# Side chains at a minibinder's interface with an Actinoalloteichus thioesterase

A histidine on a helix of the Actinoalloteichus thioesterase marked the middle of the site, with small nonpolar residues on one side and an arginine-rich loop on the other. An 88-residue minibinder laid two helices against this surface. All structures were predicted and all outcomes inferred from a computed interface score, so nothing here was measured.

Target sequence: MTSPESTPMDVPARFGHFGPAQIHFEDLDANGAVHDSRYLLLVERAVMDYWFERGWHYDPPLSRFDDVCLVVRHVAIGFHTPIIGVGPITVHFWIDQVATSSLTYGFHVLSADLSVLHAEGSRTQVRSDPSTHHPITLSVEMVAEAHRLRRPRGFALGG

Starting binder sequence: GPPDDKETKEERKRRKKKLLRDAKTLRELIEVLEEEKKDVEKLIKSLPPDDPEDKKKRKEAEDQYKDIEELIKILKKRLEEVEKEIKE

Computed backbone of the complex, before any changes:
Amino acid sequence: MTSPESTPMDVPARFGHFGPAQIHFEDLDANGAVHDSRYLLLVERAVMDYWFERGWHYDPPLSRFDDVCLVVRHVAIGFHTPIIGVGPITVHFWIDQVATSSLTYGFHVLSADLSVLHAEGSRTQVRSDPSTHHPITLSVEMVAEAHRLRRPRGFALGG
Amino acid sequence: GPPDDKETKEERKRRKKKLLRDAKTLRELIEVLEEEKKDVEKLIKSLPPDDPEDKKKRKEAEDQYKDIEELIKILKKRLEEVEKEIKE
Repeated sequence: MTSPESTPMDVPARFGHFGPAQIHFEDLDANGAVHDSRYLLLVERAVMDYWFERGWHYDPPLSRFDDVCLVVRHVAIGFHTPIIGVGPITVHFWIDQVATSSLTYGFHVLSADLSVLHAEGSRTQVRSDPSTHHPITLSVEMVAEAHRLRRPRGFALGG
Repeated sequence: GPPDDKETKEERKRRKKKLLRDAKTLRELIEVLEEEKKDVEKLIKSLPPDDPEDKKKRKEAEDQYKDIEELIKILKKRLEEVEKEIKE
């Protein structure tokens, strides 16, 4: 018998994006477990890979999106079963909220086969003016693409 | 705001074309979200008030409804701003 809370990915609905990631020996602490500070980098890289594949670019003339300056405003993470040793893992993420100037992701850090929950949390990024540091309204292009990552109503209510 | 320098004819044409595309995208997103809001409302009404499991599900649905309403408000305000800029 499995608890609903111990099974982060429920059938029949999958939502969000599943991004592969690789643990390297430099990510490990003295006990052979991934250091807590490395989890946020795994999540950041998976999110960045998603957007890069859809045309986002660090160099503004090359980017499909005007939203190049995105600053992390808030992160929350809860740790569960440690990742032990090197090898593949999966970062699962989705959008929980789209606001005027910000996106809030929810995420799971999972084993490669999706059977083990290593960590879960949230991450908020804000589009900012690089010179004034004030929030800027998200581009319509980014909002439209982020909408595709939103948790579906049925799954959110069932999951 | 308007640019500091006088906008070229080609730059104005590109800006107007993008504004029209943005307005269309915003209208489509609002329409989808209005439909989502109706579906969540139906779910809330379908959940019995006295079942503890349904109480949690109802709270989650009510929070979702509120989040959708807030997003629709944001997009409608943005659409009004875009439509105003198209006329300028």

Along the binder's first helix, K18 paired with the target's E141, while D22, T25 and L26 gathered around its V140. Binder L29 and L33 met the histidine, H147, and binder E36 and D39 reached the loop arginines R150 and R153. From the second helix, L71, I74 and R78 touched the target's V98, A99 and T137, respectively.

## Step 1: L29V

The substitution L29V was predicted to destabilize the complex severely. Leucine had rested against the target's A144 and H147, whereas the valine variant could not be placed with confidence. Valine is a carbon shorter and may have lacked the reach to cover both residues.

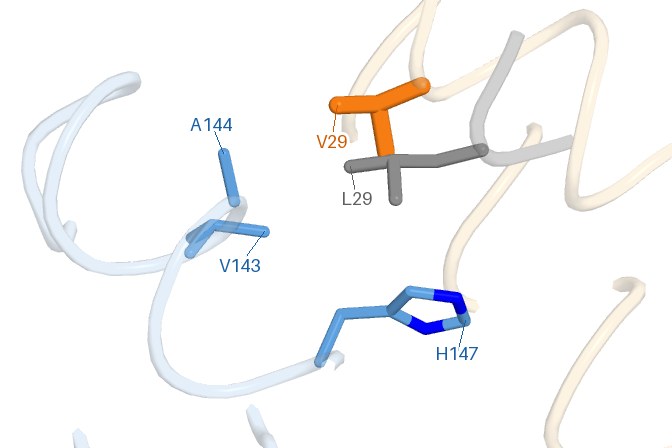
L29V beside target V143, A144 and H147, with the old side chain gray, the new one orange and target residues blue. Only one of the repeated predictions is pictured each time, with dashes for its possible hydrogen bonds; some don't hold up in repeat predictions, and the text doesn't count them.

## Step 2: D39N/R78W

With D39N/R78W, the design was inferior by the score. Neutral N39 lost the salt bridge to target R153 and only grazed it. W78 spread over target T100, T137, L138 and V143, but gave up arginine's hydrogen bond to the L138 backbone. Either substitution could have been responsible.

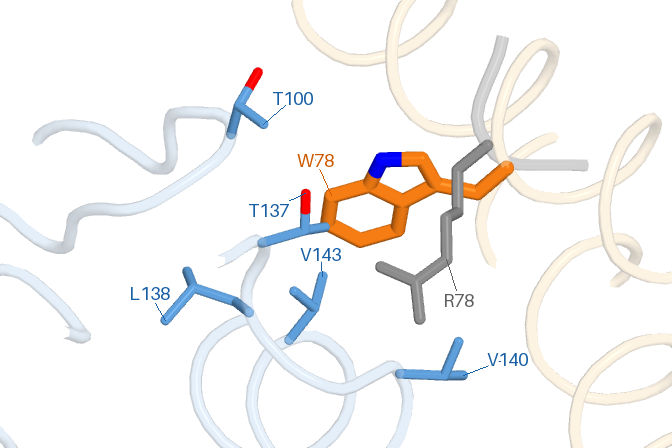
R78W with target T100, T137, L138 and V143.

## Step 3: R78H

R78H brought a predicted gain and became the current lead. Histidine stayed against target T137, although the hydrogen bond to the L138 backbone disappeared, so that bond was evidently dispensable. A less flexible side chain may have cost less to immobilize, but the contacts alone did not explain the gain.

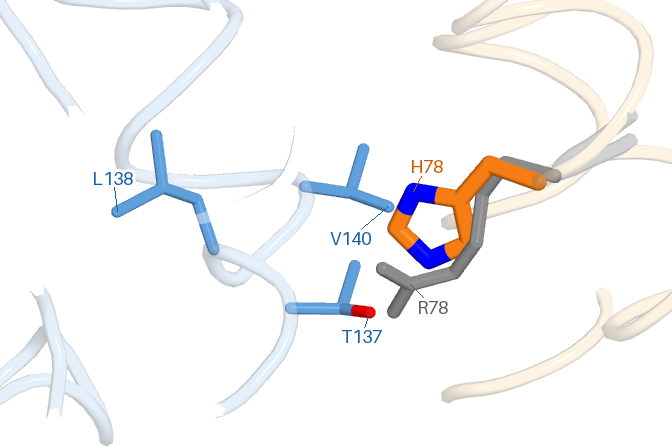
R78H near target T137, L138 and V140.

## Step 4: E36I

The E36I variant was expected to be a much weaker binder than the current lead. Glutamate had formed a salt bridge with target R150, and with isoleucine no reliable binding mode emerged. A nonpolar side chain probably made a poor partner for this positively charged loop.

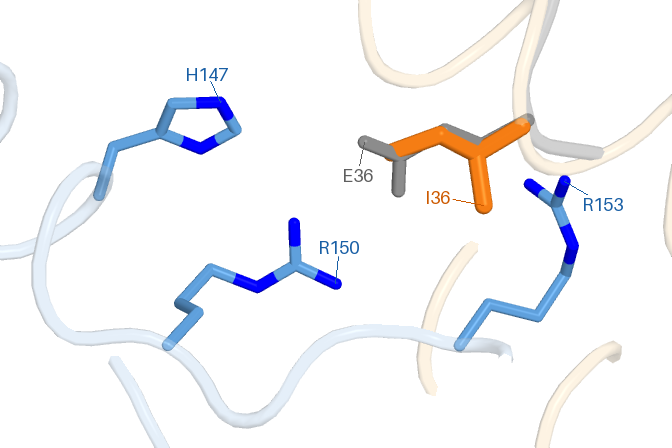
E36I laid onto the earlier design's pose, with target H147, R150 and R153.

## Step 5: L33A

L33A produced a predicted loss. Leucine had leaned on target H147, while alanine made no consistent contact with the target. Alanine suits a helix well, so the likelier cost was lost packing against the histidine.

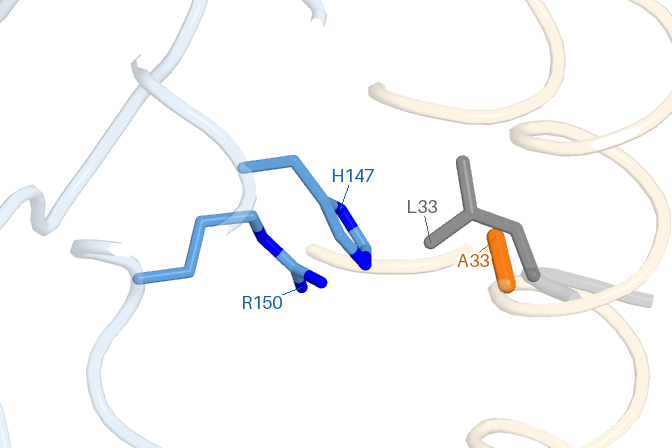
L33A beside target H147 and R150.

## Step 6: L29E

By the score, L29E was far inferior. Leucine's contacts with target A144 and H147 gave way to an uncertain placement of the whole binder. Burying a carboxylate against alanine would strip it of water with little compensation, which may explain the result.

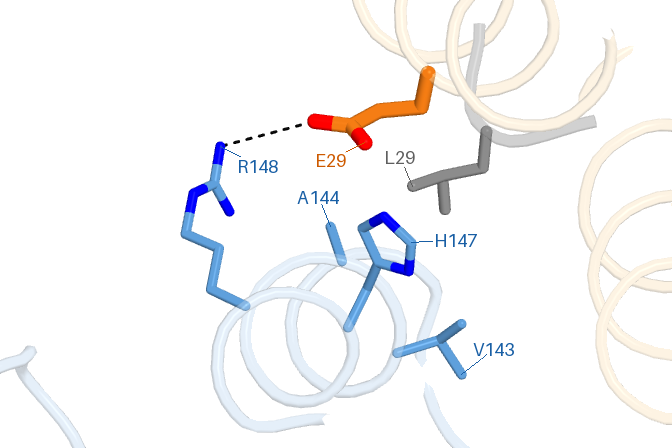
L29E with target V143, A144, H147 and R148.

## Step 7: Q64D/H78R

Together, Q64D/H78R were predicted to destabilize the complex. On the second helix, Q64 had lain against target R153, and D64 instead formed a salt bridge with R150. R78 recovered its hydrogen bond to the target's L138 backbone. Elsewhere, binder E36 gained a hydrogen bond to H147, and binder L71 lost contact with R150. Undoing R78H plausibly contributed, so the aspartate could not be judged separately.

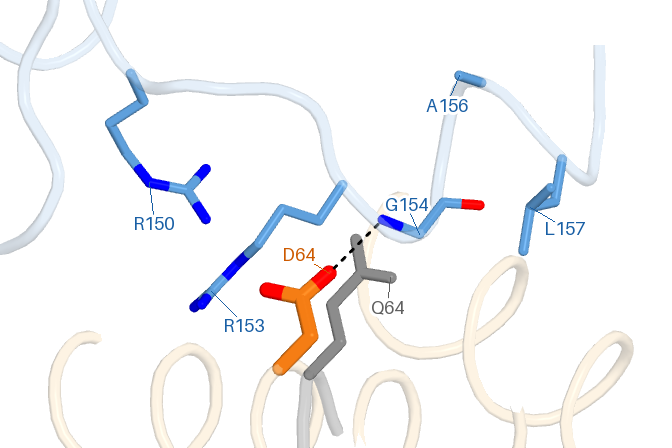
Q64D near target R150, R153 and G154.

## Step 8: D22E

A large predicted loss followed D22E. Aspartate had sat against target V140, close to the like charge of E141, and the glutamate variant found no dependable position. The extra methylene may have crowded V140 or brought the two negative charges closer.

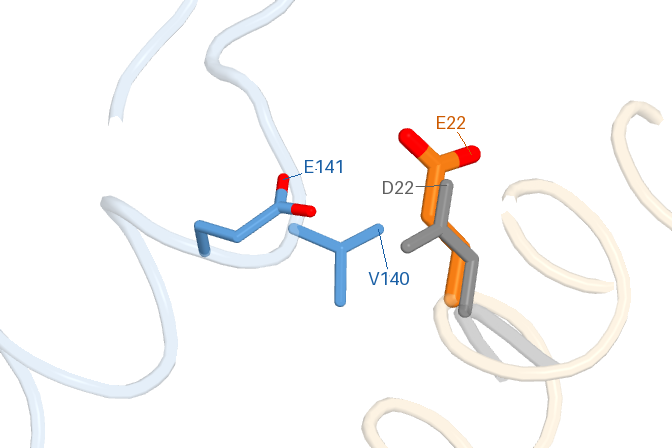
D22E laid onto the earlier design's pose, with target V140 and E141.

## Step 9: L33R/L43N

L33R/L43N was expected to give a far weaker binder. L33 had contacted target H147, L43 had lacked a steady partner, and the variant's docking was uncertain. Arginine may have been repelled by the basic loop, or asparagine may have weakened the first helix, but their effects could not be separated.

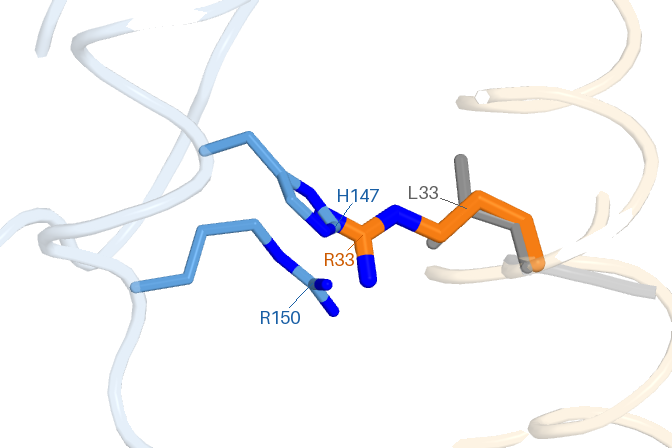
L33R laid onto the earlier design's pose, with target H147 and R150.

## Step 10: V40Q

V40Q was inferior to the current lead by the score. Both valine and glutamine only brushed target R153, so the contacts offered no explanation.

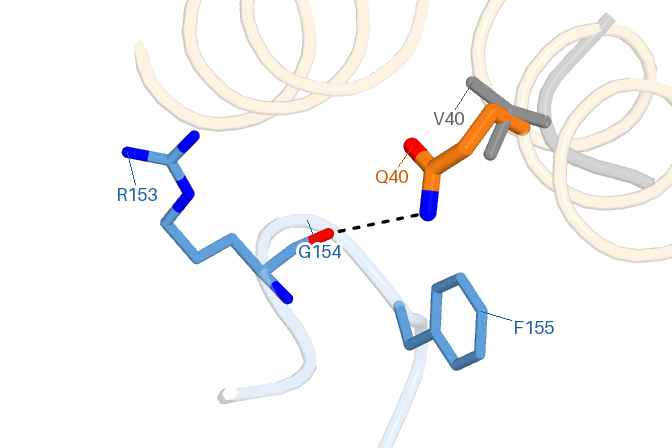
V40Q beside target R153, G154 and F155.

## Step 11: L29V

L29V, now in the design carrying H78, gave a predicted loss. The binder adopted a different pose, in which valine touched target H147 but lacked leucine's contact with A144. This fitted the idea that valine was too short to span the pair.

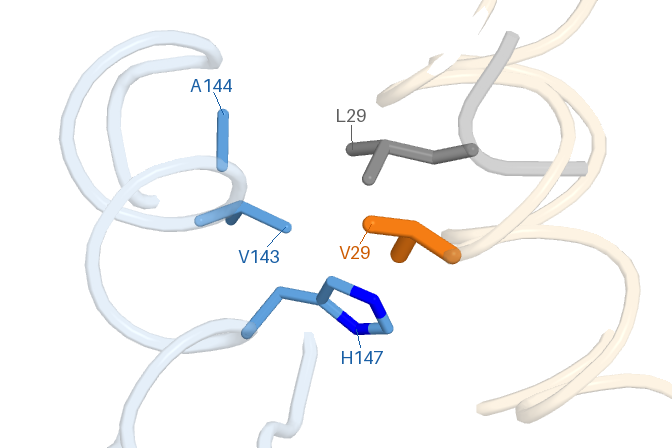
L29V with target V143, A144 and H147.

## Step 12: E36D

E36D was predicted to destabilize the complex greatly. Aspartate kept the salt bridge to target R150 and added one to R153, but the binder shifted. Its T25 moved from target V140 to A144, its L29 picked up V143, and its D67 hydrogen-bonded to the T100 backbone. Binder D22 left both V140 and E141. The shorter acid may have reached the arginines at the expense of packing around V140.

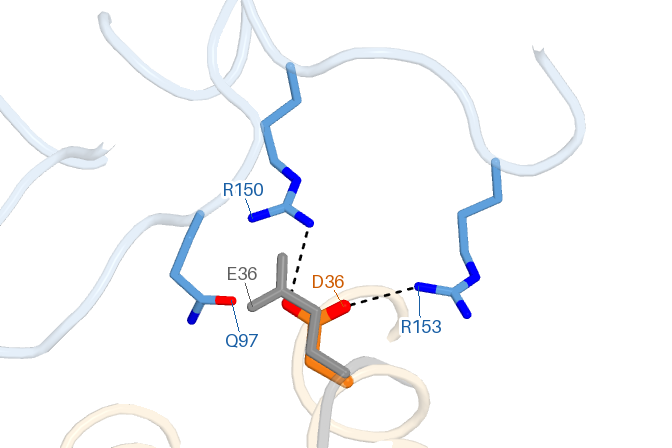
E36D with the old binder laid onto the new pose, beside target Q97, R150 and R153.

## Step 13: D22L

The score rated D22L far inferior. Leucine removed the negative charge near target E141 and might have suited V140, yet no convincing complex was obtained. Taken with D22E, this suggested that aspartate's small size mattered more than relief of the charge repulsion.

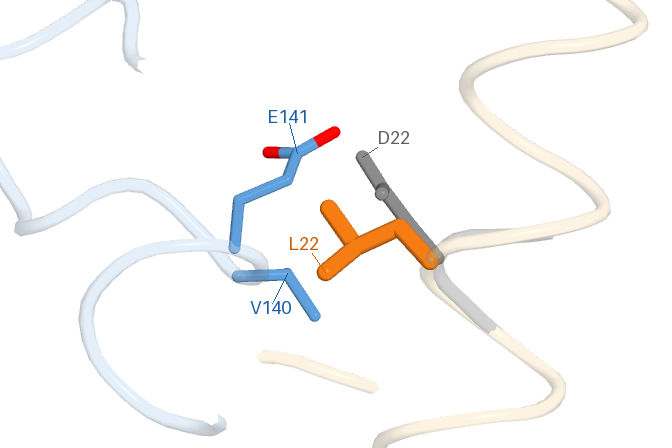
D22L laid onto the earlier design's pose, with target V140 and E141.

## Step 14: V32D

The V32D variant was expected to be a stronger binder and became the current lead, retaining H78. Valine and aspartate alike made only glancing contact with target H147, leaving the gain unexplained by contacts. Longer-range attraction to the target's arginines was one possibility.

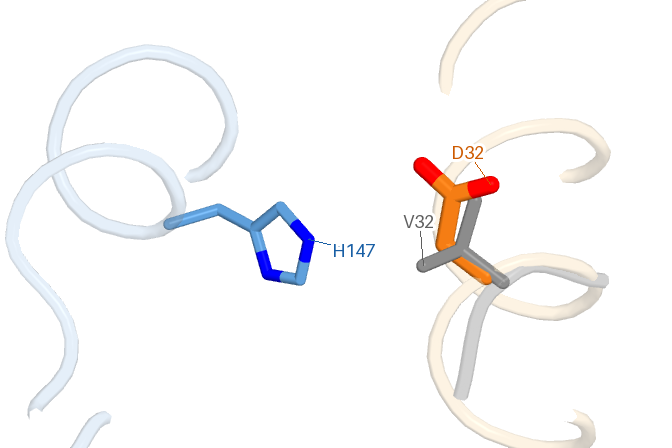
V32D beside target H147.

## Step 15: L29I/Q64D

L29I/Q64D was predicted to stabilize the complex, and both substitutions were carried forward. Isoleucine, the same size as leucine, preserved the packing against target A144 and H147. Q64 had only skimmed the target loop, whereas D64 formed salt bridges with R151 and R153. Binder I68 also settled against R153, while binder D39 lost its packing and salt bridge there. The new charge pairs were a plausible source of the gain, but neither substitution was tested alone in this background.

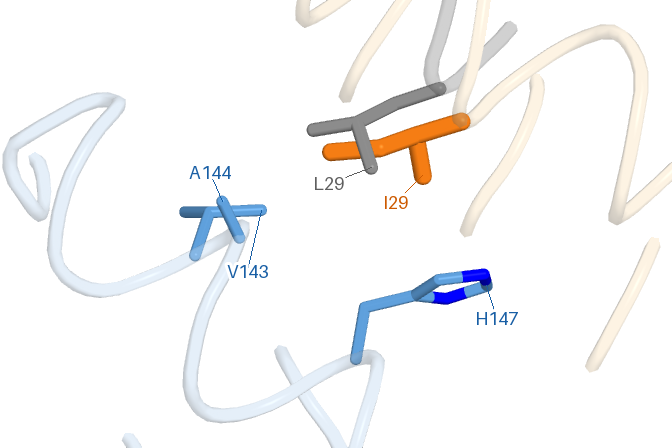
L29I with target V143, A144 and H147.

## Step 16: H78I

H78I left the score essentially unchanged, and the current lead kept its histidine. Both side chains rested on target T137, suggesting that modest packing sufficed here without any special role for the ring.

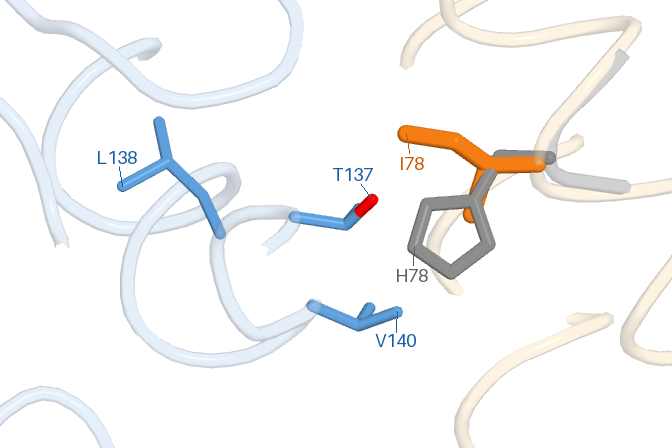
H78I near target T137, L138 and V140.

## The design with L29I/V32D/Q64D/R78H

The best design overall carried L29I/V32D/Q64D/R78H. It was far superior to the start by the score, and its interface was predicted with confidence.

Final binder sequence: GPPDDKETKEERKRRKKKLLRDAKTLREIIEDLEEEKKDVEKLIKSLPPDDPEDKKKRKEAEDDYKDIEELIKILKKHLEEVEKEIKE

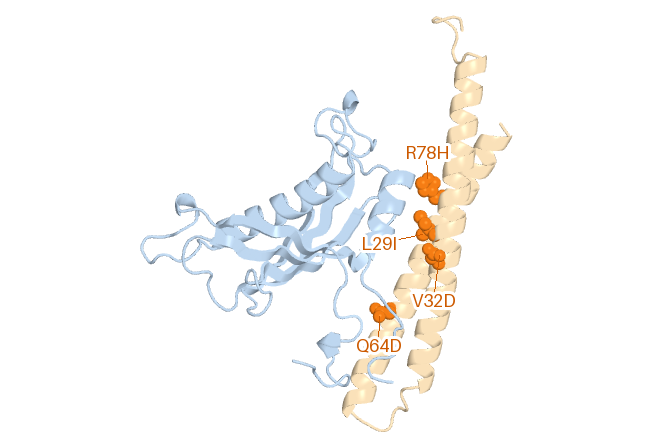
The whole final complex, with the target pale blue, the binder pale orange and side chains that differ from the start as orange spheres.

## What this target wanted from a binder

At the center, the predictions favored substantial aliphatic side chains: leucine or isoleucine at binder position 29 against target A144 and H147, and leucine at 33 against H147. Shortening either, or placing glutamate at 29, brought predicted losses. Binder D22, T25 and L26 covered target V140, and aspartate was preferred at 22 over the larger glutamate and leucine, despite the target's nearby E141.

Toward the target's arginine loop, the predictions favored acids of suitable reach. Binder position 36 needed glutamate opposite R150, with both aspartate and isoleucine strongly disfavored. Aspartate was favored at 32 and, in company with I29, at 64, where it paired with target R151 and R153. Valine was preferred to glutamine at 40.

At binder position 78, a medium-sized histidine or isoleucine against target T137 served about equally, and histidine was preferred to arginine. Added salt bridges or hydrogen bonds did not guarantee a predicted gain, and the favored designs all kept their packing on the target's V140, A144 and H147.